Designing a minibinder for a putative pterin-4-alpha-carbinolamine dehydratase

The starting design is a 73-residue minibinder that lays its first strand along a strand of its target, a putative pterin-4-alpha-carbinolamine dehydratase from Pseudomonadota.

Target: MTTDTDLASKTCLPCQGGIAPLGLDEARRMMGQLDGWSLSETGTAITRRFAFKGFAKAVETANLAAWLGNKQGHHPDIAFGWGYCAVTFTTHEAGGLTENDFICAARLDALMA

Starting design: GEKEYEFELKSLGDDGEWEVKVPKAILENEELREAYDKFLDKLKEYAEESNLEIIEYEDEDNIIVELRKKDDQ

Predicted complex (target, then binder):
Amino acid sequence: MTTDTDLASKTCLPCQGGIAPLGLDEARRMMGQLDGWSLSETGTAITRRFAFKGFAKAVETANLAAWLGNKQGHHPDIAFGWGYCAVTFTTHEAGGLTENDFICAARLDALMA
Amino acid sequence: GEKEYEFELKSLGDDGEWEVKVPKAILENEELREAYDKFLDKLKEYAEESNLEIIEYEDEDNIIVELRKKDDQ
Repeated sequence: MTTDTDLASKTCLPCQGGIAPLGLDEARRMMGQLDGWSLSETGTAITRRFAFKGFAKAVETANLAAWLGNKQGHHPDIAFGWGYCAVTFTTHEAGGLTENDFICAARLDALMA
Repeated sequence: GEKEYEFELKSLGDDGEWEVKVPKAILENEELREAYDKFLDKLKEYAEESNLEIIEYEDEDNIIVELRKKDDQ
């Protein structure tokens, strides 16, 4: 079901100083638009661990996530190794999560589908 | 097991700079070394597209690759 807040169709806005992070309740609601992502214990980051059989797909996924971050102007932390790639979005200037984090997560999911 | 061969890209802010940490242990495995070479090639492509430079150095256990802004020129 498409929602009124179809995240994958949105474009990240520039993160300038003064932006406040989403409250935990709002972040949890936005998590409902994602599948496979985890909210950090402090509610300040979201992470998805993609699993693969080998290293090549992990590298490809890391490169895709980096490319996406560059295109959206919103860059993730990425950890990858044999059989996995973990991508974490957070907004450094906000000290937590913003809508950009969820937009980028949804876009990455769409690219990986 | 997976962490001993974990590549880590840490964003240094919201402006596209990254610190990439690569365990030296990958040099002992031909398949991982080959993948590292391909990964580095892709990083060079991304740095060029983003007007970033690549700076490579190492510590005792890791190869460190930084993507940093060129605008100091």

Nothing here is measured in a lab: both the structures and the effects of mutations are computed predictions.

Target residues are always labelled as such; all others are the binder's. Phe7 and Leu9 make backbone hydrogen bonds with target Phe80 and Ile78, while Glu6 hydrogen-bonds to target Tyr84. Trp18, on the second strand, rests against target Ala66 and His75, and the second helix covers target Phe55, Val59 and Trp67. Each mutant is built from, and compared with, the best design so far, called the parent sequence.

1. Would you estimate that E2R+E6L+D14E strengthens, weakens or preserves binding? Prediction: Weakens, by this estimate. In the parent sequence, these loop positions touch target Ala79, Tyr84 and Glu93. The mutant cannot be placed reliably, though leucine could not keep Glu6's side-chain hydrogen bonding.

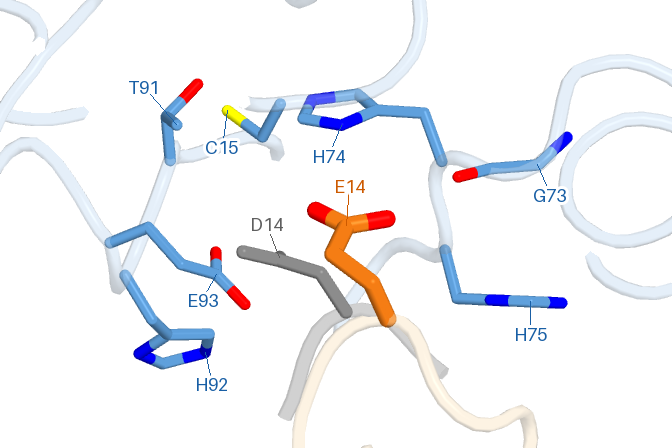
D14E, with the old side chain gray, the new one orange, and target residues including His75 and Glu93 blue. Throughout, dashed lines are the polar contacts of just the one model drawn; the text goes by what most predictions agree on, which may be fewer bonds.

2. Does L9M+L32D+Y46F disrupt association with the target? Prediction: No, association is promoted, and this becomes the parent sequence. Met9 keeps the backbone bond to target Ile78 and reaches target Ala66. Phe46 trades a hydrogen bond to target Asn63 for packing on that same alanine, while Asp32 gives up most of leucine's contacts. Better nonpolar packing may outweigh the losses, but no mutation is tested alone.

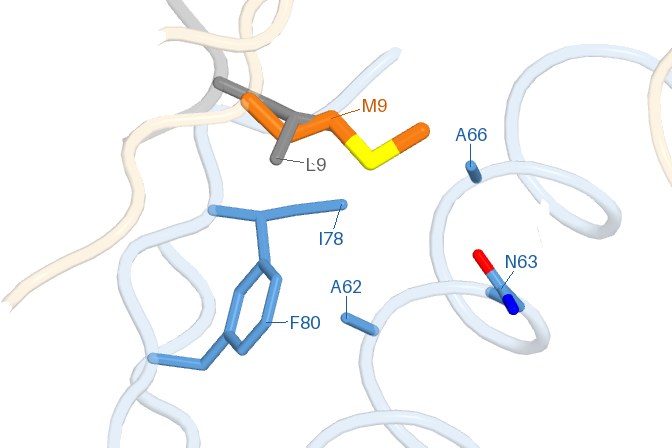
L9M beside target Ala66, Ile78 and Phe80.

3. With S11Y+W18L+F46I, does the binder become less sticky? Prediction: Yes, less sticky. Trp18 lies against target Ala66, His75, Pro76 and Ile78 and hydrogen-bonds to target Asn70, whereas Leu18 only grazes the alanine. Ile46 also loses target Ala66. The missing rings plausibly cost more than Tyr11's backbone bond to target Asp77 returns.

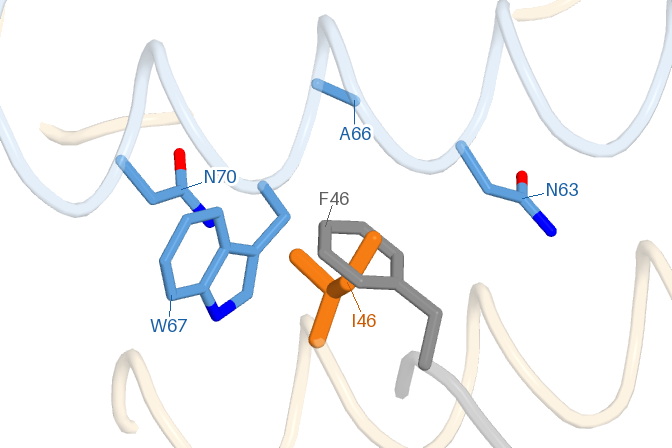
F46I beside target Ala66 and Trp67.

4. Is F7R+E8L+I26V likely to strengthen, weaken or preserve binding? Prediction: It weakens greatly, leaving no trustworthy arrangement. Glu8 and Ile26 have little contact to lose, but Phe7 sits against target Phe55 and Phe80, an oily patch that probably suits charged arginine poorly.

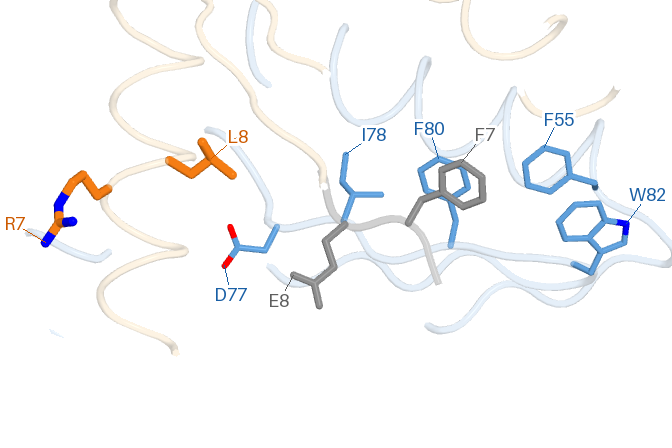
F7R+E8L laid onto the parent sequence's pose, near target Phe55, Ile78 and Phe80.

5. Does M9P+L12K+F46L disrupt association? Prediction: Yes, severely, and the binder's position becomes uncertain. Met9 and Phe46 both touch target Ala66, while Leu12 has no lasting contact. Proline lacks a backbone amide hydrogen, so Pro9 may break the pairing with target Ile78.

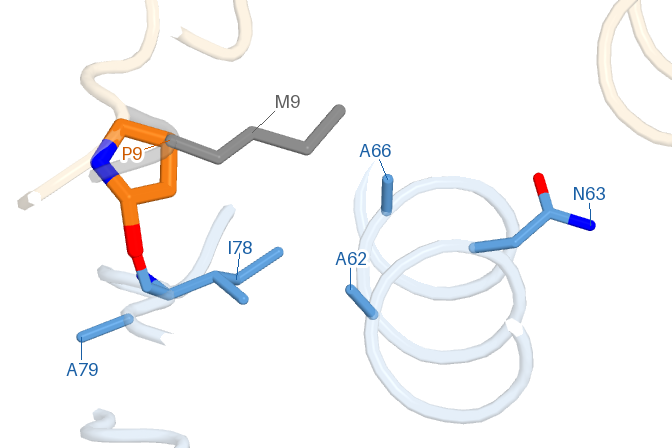
M9P beside target Ala66 and Ile78.

6. Is the binder less sticky with E6Y+I26N+L43R? Prediction: Yes, far less, with no dependable placement. Glu6's bond to target Tyr84 is at risk. Ile26 and Leu43 hardly meet the target, so making these helix positions polar may instead unsettle the binder's own fold.

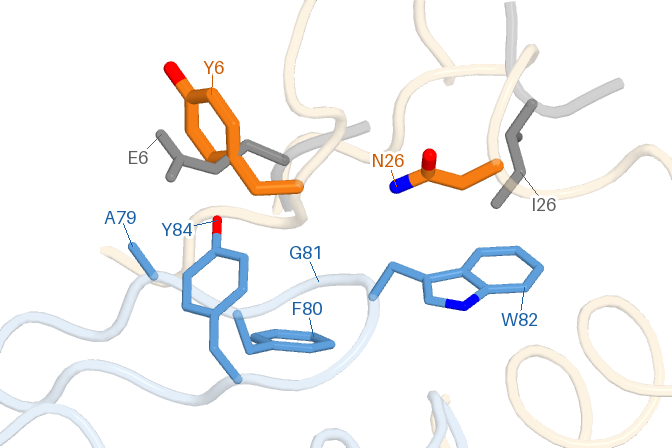
E6Y+I26N with target Ala79, Trp82 and Tyr84.

7. What is your estimate for M9Y+D14Y+L43S: stronger, weaker or preserved binding? Prediction: Much weaker, and no clear complex emerges. Of the replaced residues, only Met9 has substantial contacts, with target Ala66 and Ile78. A rigid tyrosine may not fit there, although the other mutations could contribute.

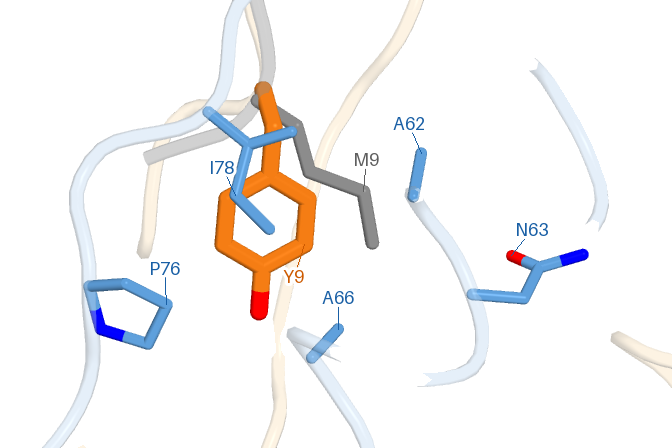
M9Y beside target Ala62, Ala66 and Ile78.

8. Does F7L+S11P disrupt association? Prediction: No, it is promoted, and both mutations carry forward. Leu7 retains the packing on target Phe55 and Phe80 and the backbone bond, and Pro11 touches target His75 as serine does. These unchanged contacts do not explain the gain.

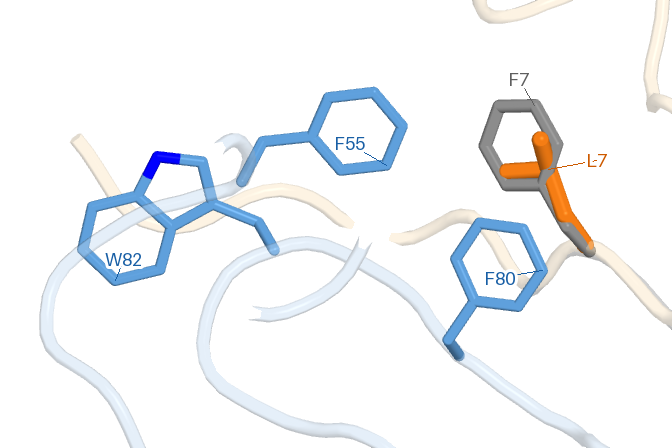
F7L beside target Phe55, Phe80 and Trp82.

9. Does E6P+K10Y+I26V make the binder less sticky? Prediction: Yes, much less. Pro6 loses the hydrogen bond to target Tyr84 and the packing on target Ala79, and Lys3 leaves target Trp82. Tyr10 and Val26 keep their predecessors' contacts, so suspicion falls on position 6.

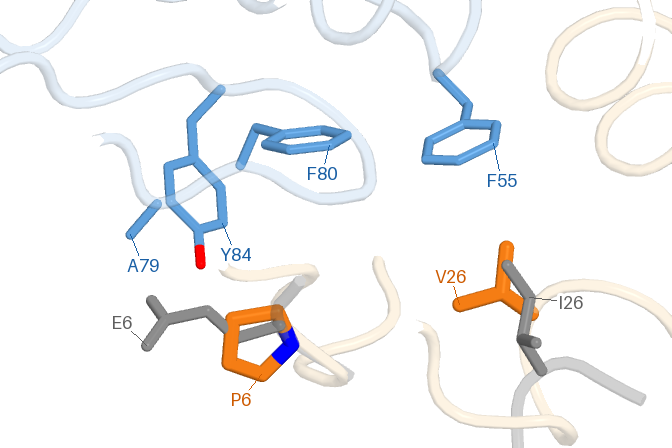
E6P+I26V with target Phe55, Ala79 and Tyr84.

10. Would you expect E6I to strengthen, weaken or preserve binding? Prediction: Weakens, by this estimate. Ile6 merely brushes target Phe80 and Tyr84. This single mutation shows that Glu6 matters, probably through its hydrogen bond to target Tyr84 and its fit against target Ala79.

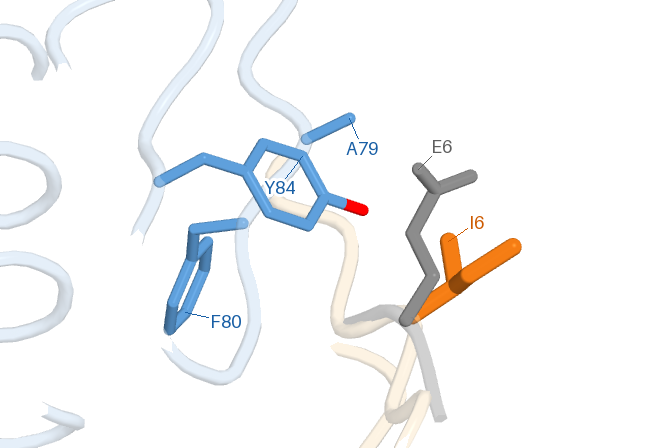
E6I beside target Ala79, Phe80 and Tyr84.

11. Does E34K disrupt association? Prediction: No, association is essentially unaffected, and the parent sequence stays. Neither side chain at this second-helix position steadily touches the target, which may explain why reversing the charge is tolerated. Pro11 adds contacts with target Pro76 and Asp77 without evident benefit.

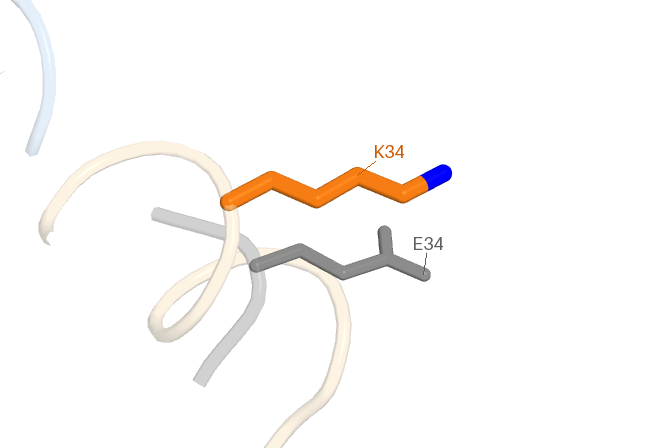
E34K, with no target residue near enough to draw.

12. With E2P+A25K+S50E, does the binder become less sticky? Prediction: No, it becomes stickier, giving a new parent sequence. None of the old residues holds a lasting contact. Now Pro2 rests on target Trp82, and Glu50, on the second helix, hydrogen-bonds to target Asn70 and forms a salt bridge with target Lys71. Either addition could help; Lys25 stays clear of the interface.

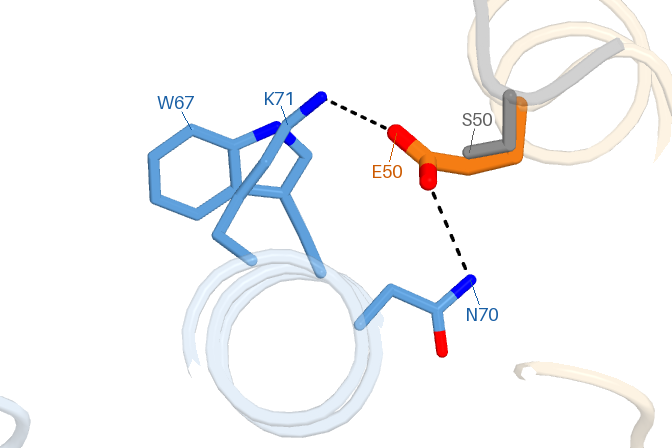
S50E beside target Trp67, Asn70 and Lys71.

13. By your estimate, does K3G+L7I+M9P strengthen, weaken or preserve binding? Prediction: It weakens sharply, with no reliable placement. Lys3 only skims target Trp82, but Leu7 and Met9 pair with the target strand. Proline is again a likely, though unproven, cause.

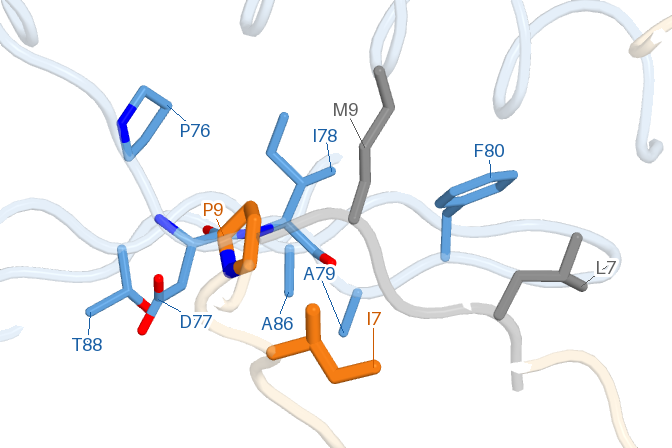
L7I+M9P laid onto the parent sequence's pose, near target Ile78, Ala79 and Phe80.

14. Does M9P+E50M disrupt association? Prediction: Yes, severely, leaving the complex ill defined. Pro9 threatens the backbone bond to target Ile78, and uncharged Met50 cannot form the salt bridge with target Lys71. Their separate costs are unknown.

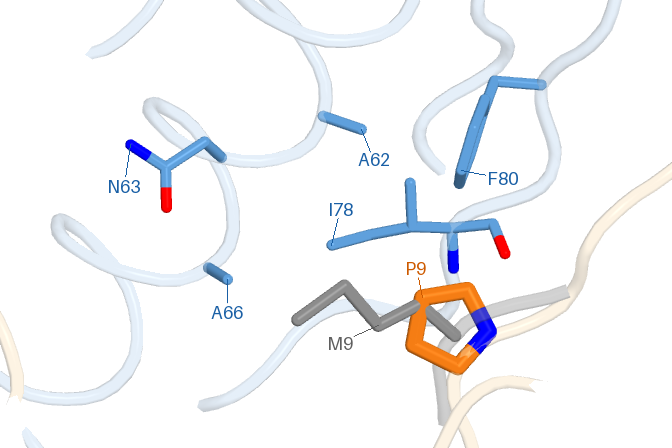
M9P beside target Ala62, Ile78 and Phe80.

15. Is the binder less sticky with L7W+E8Y+P11K? Prediction: Yes, far less. Trp7 and Lys11 keep the old contacts, and Tyr8 even adds packing along target Asp77, Ile78 and Ala79, with a hydrogen bond to the aspartate. The contacts do not account for the loss: touching more of the target is no guarantee.

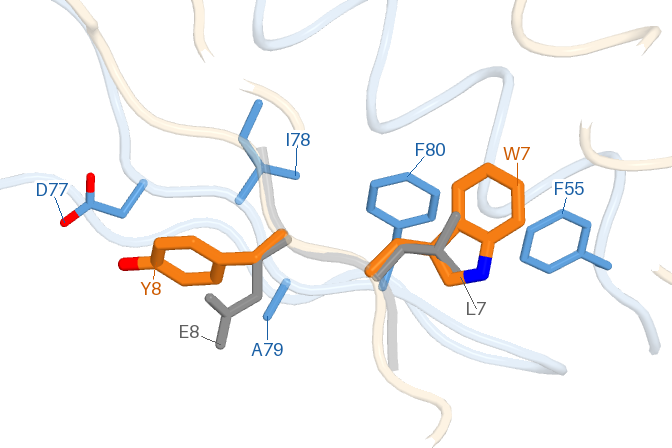
L7W+E8Y with target Phe55, Asp77 and Phe80.

16. Would you estimate that F46L strengthens, weakens or preserves binding? Prediction: It roughly preserves it, so Phe46 stays. Leucine still covers target Ala66 and Trp67. Glu49 gains a hydrogen bond to target Trp67 as Glu50 loses one to target Asn70. This tolerance suggests that mutant 5 suffers mainly from its other mutations.

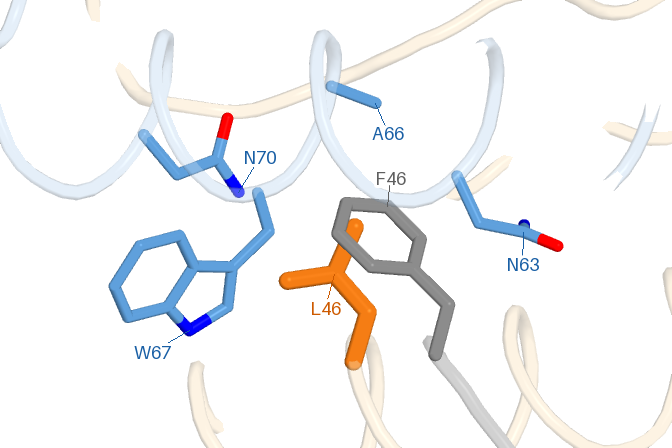
F46L beside target Ala66, Trp67 and Asn70.

17. Does E8T disrupt association? Prediction: No, association is promoted, and the mutation is kept. Glu8 scarcely reaches target Ile78, whereas Thr8 nestles against target Ala79. Threonine favors extended backbones, so it may also steady the pairing strand.

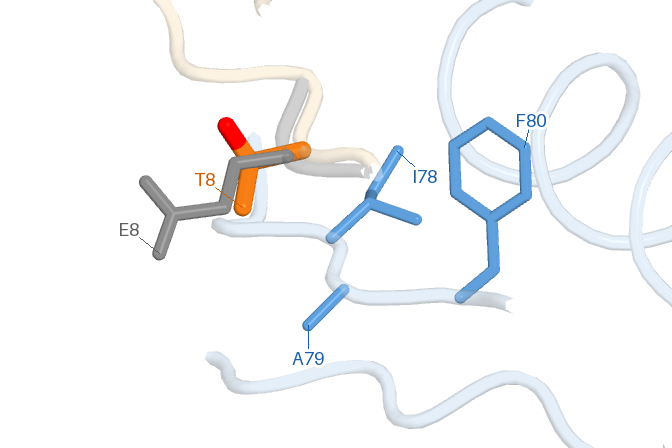
E8T beside target Ile78, Ala79 and Phe80.

The best design is mutant 17, which carries E2P+F7L+E8T+L9M+S11P+A25K+L32D+Y46F+S50E and is predicted to bind far better than the start.

Final design: GPKEYELTMKPLGDDGEWEVKVPKKILENEEDREAYDKFLDKLKEFAEEENLEIIEYEDEDNIIVELRKKDDQ

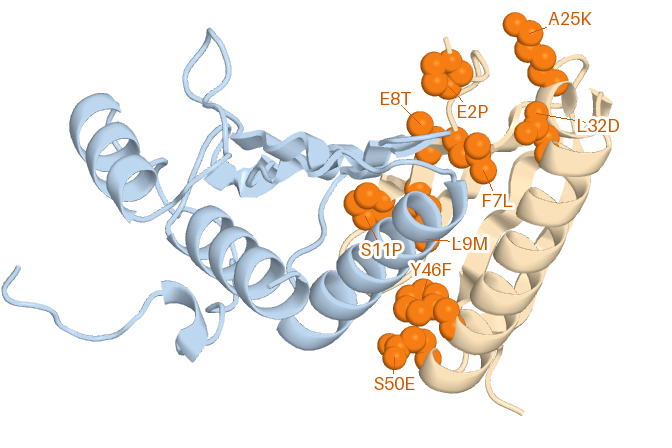
The final complex, with the target pale blue, the binder pale orange and side chains changed from the start as orange spheres.

For this target, the predictions favor a binder strand paired with target Ile78 and Phe80, with moderately sized nonpolar side chains at positions 7 and 9 and threonine between them. They favor glutamate at position 6, facing target Tyr84, since every mutant replacing it fares worse. Over the target's helical surface, the preferred design keeps the large rings of Trp18 and Phe39, with phenylalanine or leucine at position 46. Pro2, Pro11 and an acidic residue at position 50 facing target Lys71 also appear useful, though each arrives with other mutations.

The predictions argue most consistently against proline at position 9. More tentatively, they discourage arginine or tryptophan at position 7, tyrosine at 8 or 9, a smaller residue at 18, and polar replacements at 26 and 43.